# Mutating a nanobody against a Streptomyces oxidoreductase

The nanobody covered a highly charged patch on an NAD(P)-dependent oxidoreductase from Streptomyces: a short strand, the arginine-bearing loops around it, and the acidic face of a neighbouring helix.

Target sequence: MATVGAAVRALGPAGPRVIHMGGGAGLLNDGGVRFFDAPGFPEEFKPYAIGQIQALDAYLALDEGVTWTYLSPPPVHFAPGERTGRYRTGLDRPVAGADGQARISYEDYAAALVDEIETPRHLNRRFTVG

Starting nanobody: QVQLQESGGGLVQAGGSLRLSCAASGSTFSILRTGWYRQAPGKQRELLASIFSRGSTNYADSVKDRFTISRDNAKNTVYLQINSLKPEDTAVYYCNSRVRLSDDLVEDYWGQGTQVTVSS

Structure prediction before any mutation:
């Protein structure tokens, strides 16, 4: 299983690529509000979430010379568990299932990460999976 | 949906070779990755080799010198050449392909397996 964290991969003439395993708290709920800003966001996760939001802001501010991708897990249901072999992708909002909840196991998240490394589809932006 | 069918297994003497095939069929899809796995009785399924759509490959250290993964895109088929077989290679061999079904949906599929039995 790939290690969680940032990785750099050379992209030839385009320079290095940074793949960041990001946070989900910066994703938008149905009302267009970040989960971090929504009522009831757990206090114990705030420092962690702030760090990941700040990291995304830093990537968004980058100029040329570094190509990056930031992969947000779902804001709540991201845990070791069942490998389903399936994921959907989204951009700024969680990819919710039929029950209205976005979820992914670490195992399926890792598969999505490796797929993005091997075949880039999200250059210089954040995406999410669920 | 997508179906995977393994073939090429069988009984072989130690030191021999087999070529396993994983043929993909079904509706329109693109394969992102195919992996070959094996599972011996009482053991966990283990990844042996993988190949990505752009051609990169990975091998488990235990088989790196003896197994080769390859692909024939015209036939939608991935092969595992398994050489210098030993009794401990006896297992059911499975393929798994991770497939893009739409712009935003990826799923994997497993074959039913093919038995490889290596006699001493």
């Amino acid at each position: 299983m790939a290690t969680v964290g940032a990785a750099v991969r050379a992209l030839g003439p385009a320079g290095p690529r940074v793949i960041h395993m990001g946070g989900g708290a910066g994703l938008l709920n149905d009302g267009g509000v970040r989960f971090f800003d929504a009522p009831g966001f757990p206090e114990e996760f705030k420092p962690y979430a702030i760090g990941q939001i700040q990291a995304l802001d830093a990537y968004l501010a980058l100029d040329e010379g570094v190509t990056w991708t930031y992969l947000s897990p779902p804001p709540v249901h991201f845990a070791p568990g069942e490998r389903t072999g399936r994921y959907r992708t989204g951009l700024d909002r969680p990819v919710a299932g039929a029950d209205g909840q976005a979820r992914i196991s670490y195992e399926d998240y890792a598969a999505a990460l490796v797929d993005e490394i091997e075949t880039p589809r999200h250059l210089n932006r954040r995406f999410t999976v669920g | 949906q997508v179906q995977l069918q393994e073939s090429g297994g069988g009984l072989v003497q130690a030191g021999g070779s087999l070529r396993l095939s994983c043929a993909a069929s079904g509706s329109t899809f693109s394969i992102l990755r195919t992996g070959w796995y094996r599972q011996a009785p009482g053991k966990q399924r283990e990844l042996l080799a993988s190949i990505f759509s752009r051609g990169s490959t990975n091998y488990a250290d235990s088989v790196k010198d003896r197994f080769t993964i390859s692909r024939d895109n015209a036939k939608n088929t991935v092969y595992l050449q398994i050489n210098s077989l030993k009794p401990e290679d006896t297992a059911v061999y499975y393929c798994n392909s991770r497939v893009r079904l739409s712009d935003d949906l990826v799923e994997d599929y497993w074959g039913q397996g093919t038995q490889v039995t290596v006699s001493s």

Nothing was measured in a lab, so every structure and every effect described here came from computational prediction. Each candidate was built on the best design so far, called the template. Numbering is sequential along each chain and follows no antibody scheme.

## 1. R98L and D104Y

In CDR3, R98 lay against target A111 and formed a salt bridge with target D115. D104 paired with target R88 and made a backbone hydrogen bond to target T89. Predicted binding was far weaker than the template's.

The candidate could not be placed reliably on the target. Removing two salt bridges is a plausible cause, but the mutations' effects cannot be separated.

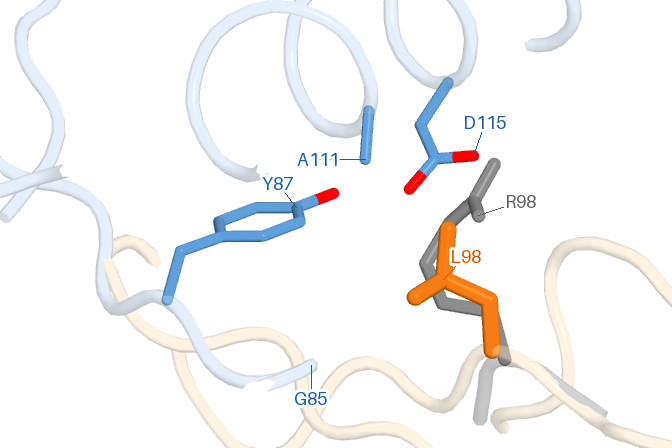
R98L laid onto the earlier design's pose near target G85, Y87, A111 and D115, with the old side chain gray, the new one orange and target residues blue. Dashes in these pictures mark polar contacts in a single prediction; the text counts only contacts that most of the models share.

## 2. N96G and V106N

CDR3 residue N96 only grazed target R83, while V106 rested against target Y87 and bonded to it backbone to backbone. For this pair, modelled binding deteriorated sharply.

No dependable binding geometry emerged. Asparagine probably suited the aromatic neighbour poorly, and glycine may have loosened the base of the loop.

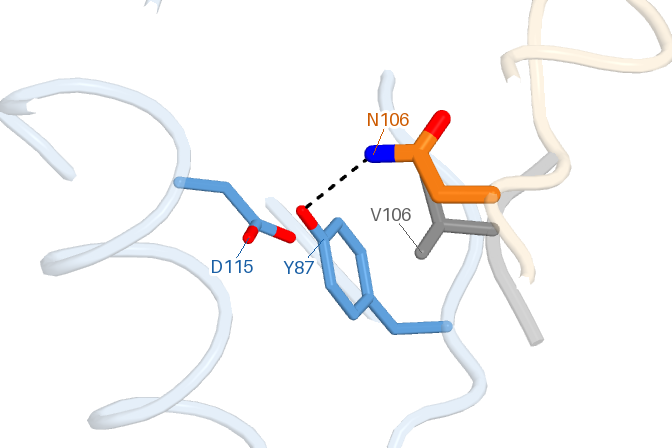
V106N beside target Y87 and D115.

## 3. D104R

This mutation reversed the charge of D104, the CDR3 partner of target R88 and T89. Predicted affinity went far down.

The model found no convincing arrangement for the complex. Arginine could in principle keep the backbone bond, so repulsion from target R88 or added bulk is the likelier explanation.

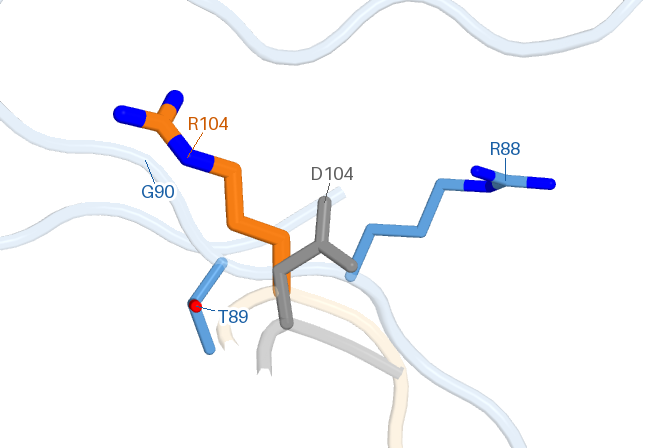
D104R with target R88, T89 and G90.

## 4. D108E

Near the end of CDR3, D108 formed a salt bridge with target R83 and sat against target G85, sharing a backbone hydrogen bond with it. The mutation seemed to help binding in the model.

E108 kept the salt bridge and the packing, though not the backbone bond. Its extra methylene may have let the carboxylate reach the arginine more comfortably. This candidate became the template.

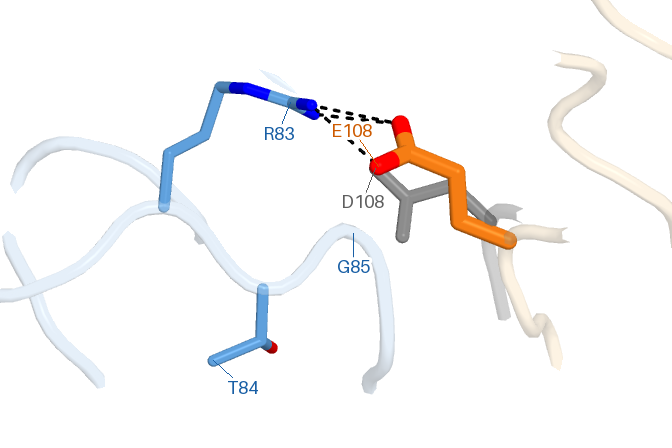
D108E with target R83, T84 and G85.

## 5. R54T and D103N

In this template, CDR2 residue R54 brushed target E118, T119 and P120. CDR3 residue D103 held target R121 through a salt bridge and a backbone hydrogen bond. Computed affinity worsened greatly.

The nanobody's placement became uncertain. Neutralizing D103 would remove its charge pairing, but R54T may also have contributed.

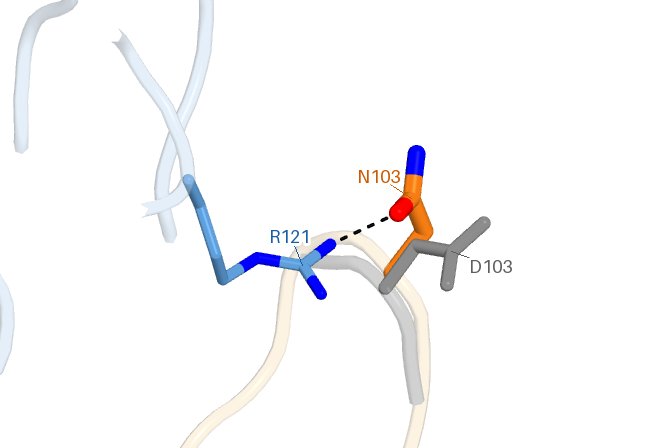
D103N beside target R121.

## 6. V106Y

V106, the CDR3 residue lying against target Y87, was exchanged for a large aromatic. In the modelled complex, the candidate bound less favorably than the template.

Y106 kept the backbone bond and packing, reached target T89 and hydrogen bonded to target R121. However, binder R98 lost contact with target A111, suggesting that the ring disturbed its surroundings more than its new contacts repaid.

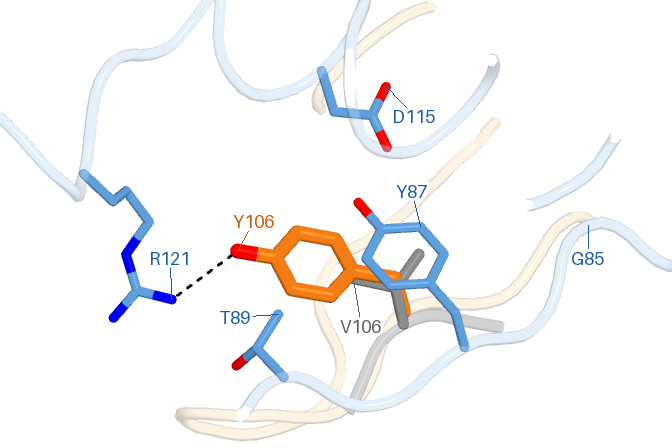
V106Y among target G85, Y87, T89, D115 and R121.

## 7. V106H

The same valine, still paired with target Y87, was next changed to histidine. Its predicted binding was weaker than the template's.

H106 retained both the backbone bond and the packing, so the contacts do not explain the drop. Taken with the tyrosine and asparagine candidates, it suggests a preference for a compact, nonpolar side chain with valine's liking for strands.

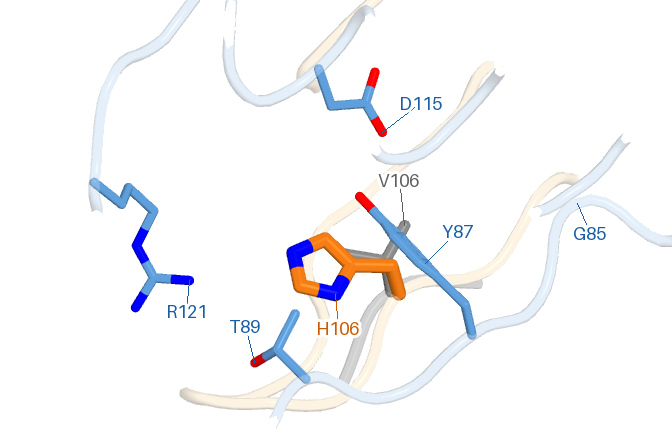
V106H among target G85, Y87, T89, D115 and R121.

## 8. D103E

This mutation lengthened D103, the CDR3 acid that engaged target R121. Binding was predicted to persist essentially unchanged.

E103 made the same salt bridge and backbone hydrogen bond, perhaps because the flexible arginine could accommodate either length. The template kept aspartate.

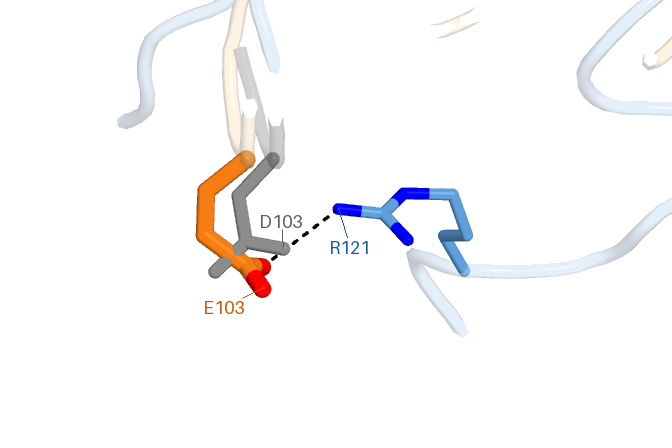
D103E beside target R121.

## 9. F52I and R100A

F52 in CDR2 leaned on V114 and E118 of the target helix. R100 in CDR3 lay against target R121, bringing like charges together. Predicted affinity went up, and both mutations entered the template.

I52 kept contact with target E118 alone, and A100 hardly reached target R121. Elsewhere, binder R33 gained a salt bridge with target E118, binder L32 met target T119, and binder R98 bonded to the backbone of target G85. In exchange, R98 left target A111, and hydrogen bonds from binder S56 to target E118 and binder D103 to target R121 disappeared.

Alanine may have relieved repulsion while isoleucine made room for R33, but neither was tested alone.

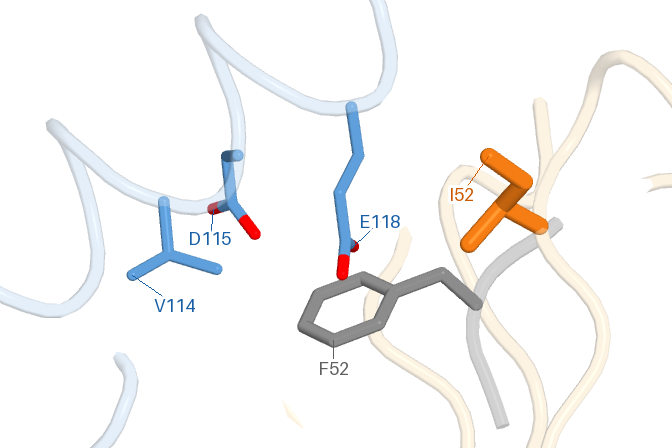
F52I against target V114, D115 and E118.

## 10. R54L

R54 in CDR2 now donated a hydrogen bond to the backbone of target E118. Leucine here seemed to hurt modelled binding.

L54 only skimmed target E118 and P120, and a new contact between binder S53 and target T119 did not compensate. The likely cost was the hydrogen bond at the helix end, which a hydrocarbon side chain cannot supply.

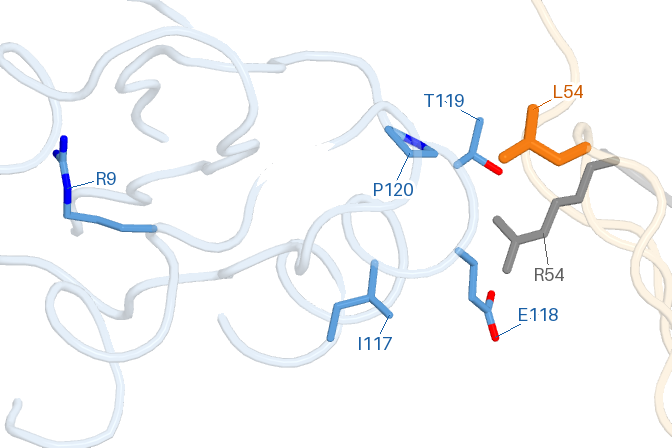
R54L near target R9, I117, E118, T119 and P120.

## 11. R98P

R98 in CDR3 linked two parts of the target, forming a salt bridge with D115 and bonding to the G85 backbone, although it sat near positively charged target R83. With proline, computed affinity worsened.

P98 merely touched target D115, which picked up a salt bridge from binder R33. Losing arginine's polar links probably outweighed that gain, and proline may also have strained the backbone.

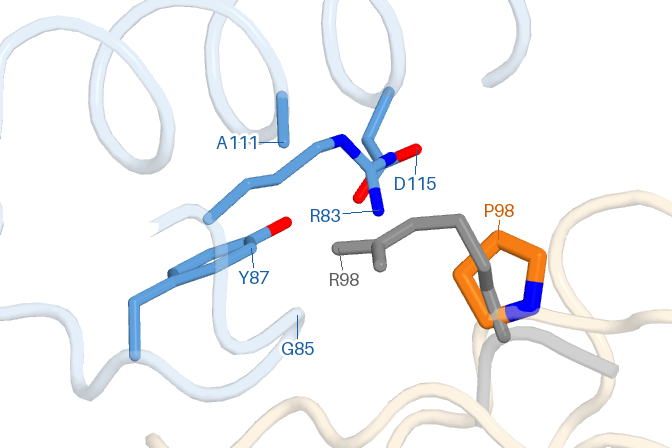
R98P with target R83, G85, Y87, A111 and D115.

## 12. R33I

R33 in CDR1 formed a salt bridge with target E118. In the predicted complex, the isoleucine candidate bound far less favorably than the template.

There was no trustworthy placement from which to read contacts. A reasonable inference is that the target glutamate needed a positive partner at this interface.

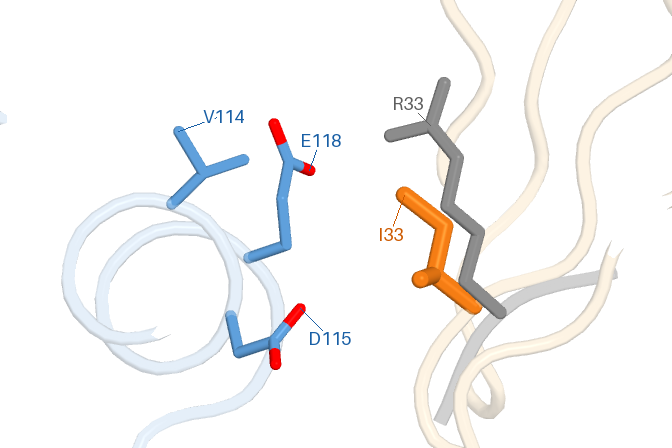
R33I facing target V114, D115 and E118.

## 13. S102P

S102 sat in CDR3 just ahead of the residues running along the target strand, with no persistent target contact of its own. Predicted binding was stronger than the template's, and the mutation was carried forward.

P102 made only glancing contact with target R88, too little to explain the gain. Proline may have stiffened the loop in a shape suited to binding.

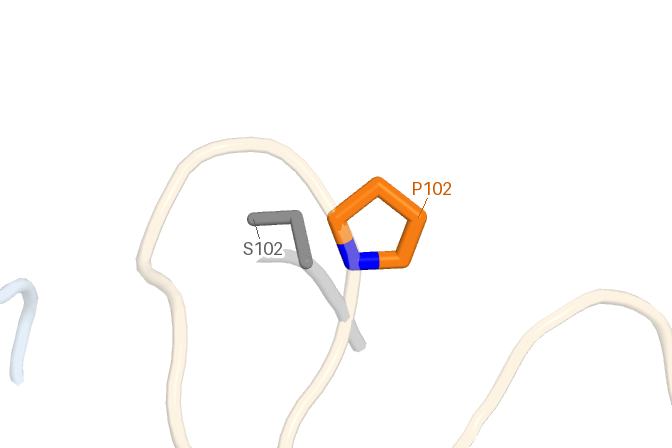
S102P, with no target residue close enough to be drawn.

## 14. R33K

Here R33, the CDR1 partner of target E118, became lysine. Binding was expected to stay about the same, so the template kept arginine.

K33 lay against the glutamate and preserved the salt bridge. Set beside R33I, this suggests that positive charge mattered more than arginine's particular shape.

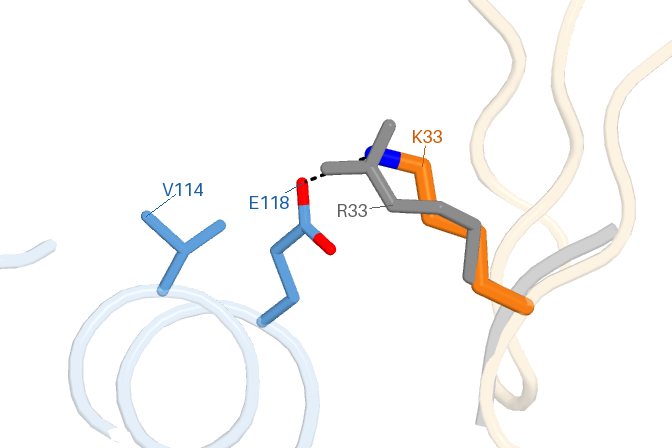
R33K with target V114 and E118.

## 15. N58E and A100L

N58 in CDR2 had no lasting target contact, and A100 in CDR3 just reached target R121. Predicted affinity was flat, and neither mutation was kept.

E58 remained unengaged. L100 settled against target R121, while binder L32 lost contact with target D115. These changes may have cancelled out, or each may have mattered little.

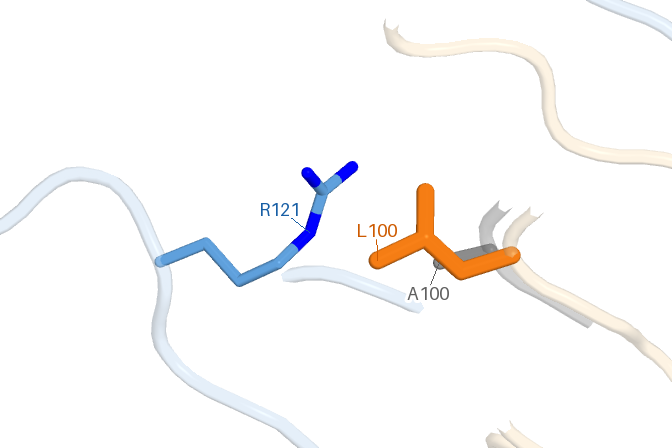
A100L beside target R121.

## What the predictions favor on this target

The best design was candidate 13, carrying F52I, R100A, S102P and D108E. It was predicted to bind far better than the starting nanobody, with a confidently modelled interface.

Final nanobody: QVQLQESGGGLVQAGGSLRLSCAASGSTFSILRTGWYRQAPGKQRELLASIISRGSTNYADSVKDRFTISRDNAKNTVYLQINSLKPEDTAVYYCNSRVALPDDLVEEYWGQGTQVTVSS

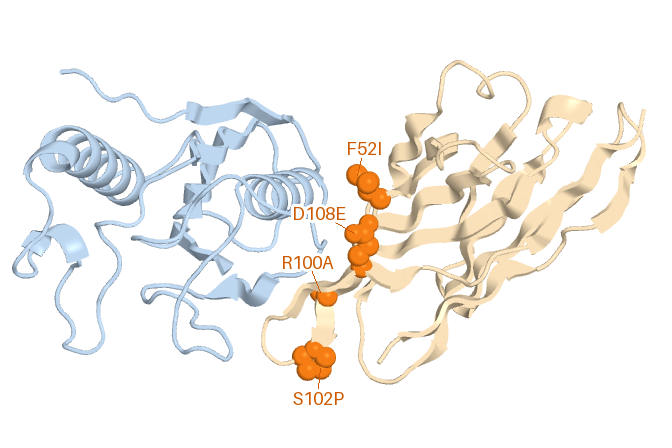
The whole final complex, with the target pale blue, the binder pale orange and side chains that differ from the start as orange spheres.

Along the target strand, the predictions favor an acidic CDR3 that pairs backbone to backbone, through D104 with target T89 and V106 with target Y87. Binder L105 rests on target R86 and R88, while binder E107 and E108 balance target R86 and R83. Glutamate is preferred to aspartate at 108, either acid served at 103, and proline is favored at 102.

Over the acidic helix, they favor positive side chains: arginine or lysine at 33 for target E118, and arginine at 98 for target D115. Binder R54 adds a hydrogen bond to the target backbone, while L32 and I52 supply nonpolar packing. An uncharged residue appears to suit position 100, although that evidence comes only from paired mutations.

The predictions argue against hydrophobic replacements for binder R33, R54 or R98, arginine at 104, and bulky or polar side chains at 106, even when these make additional contacts.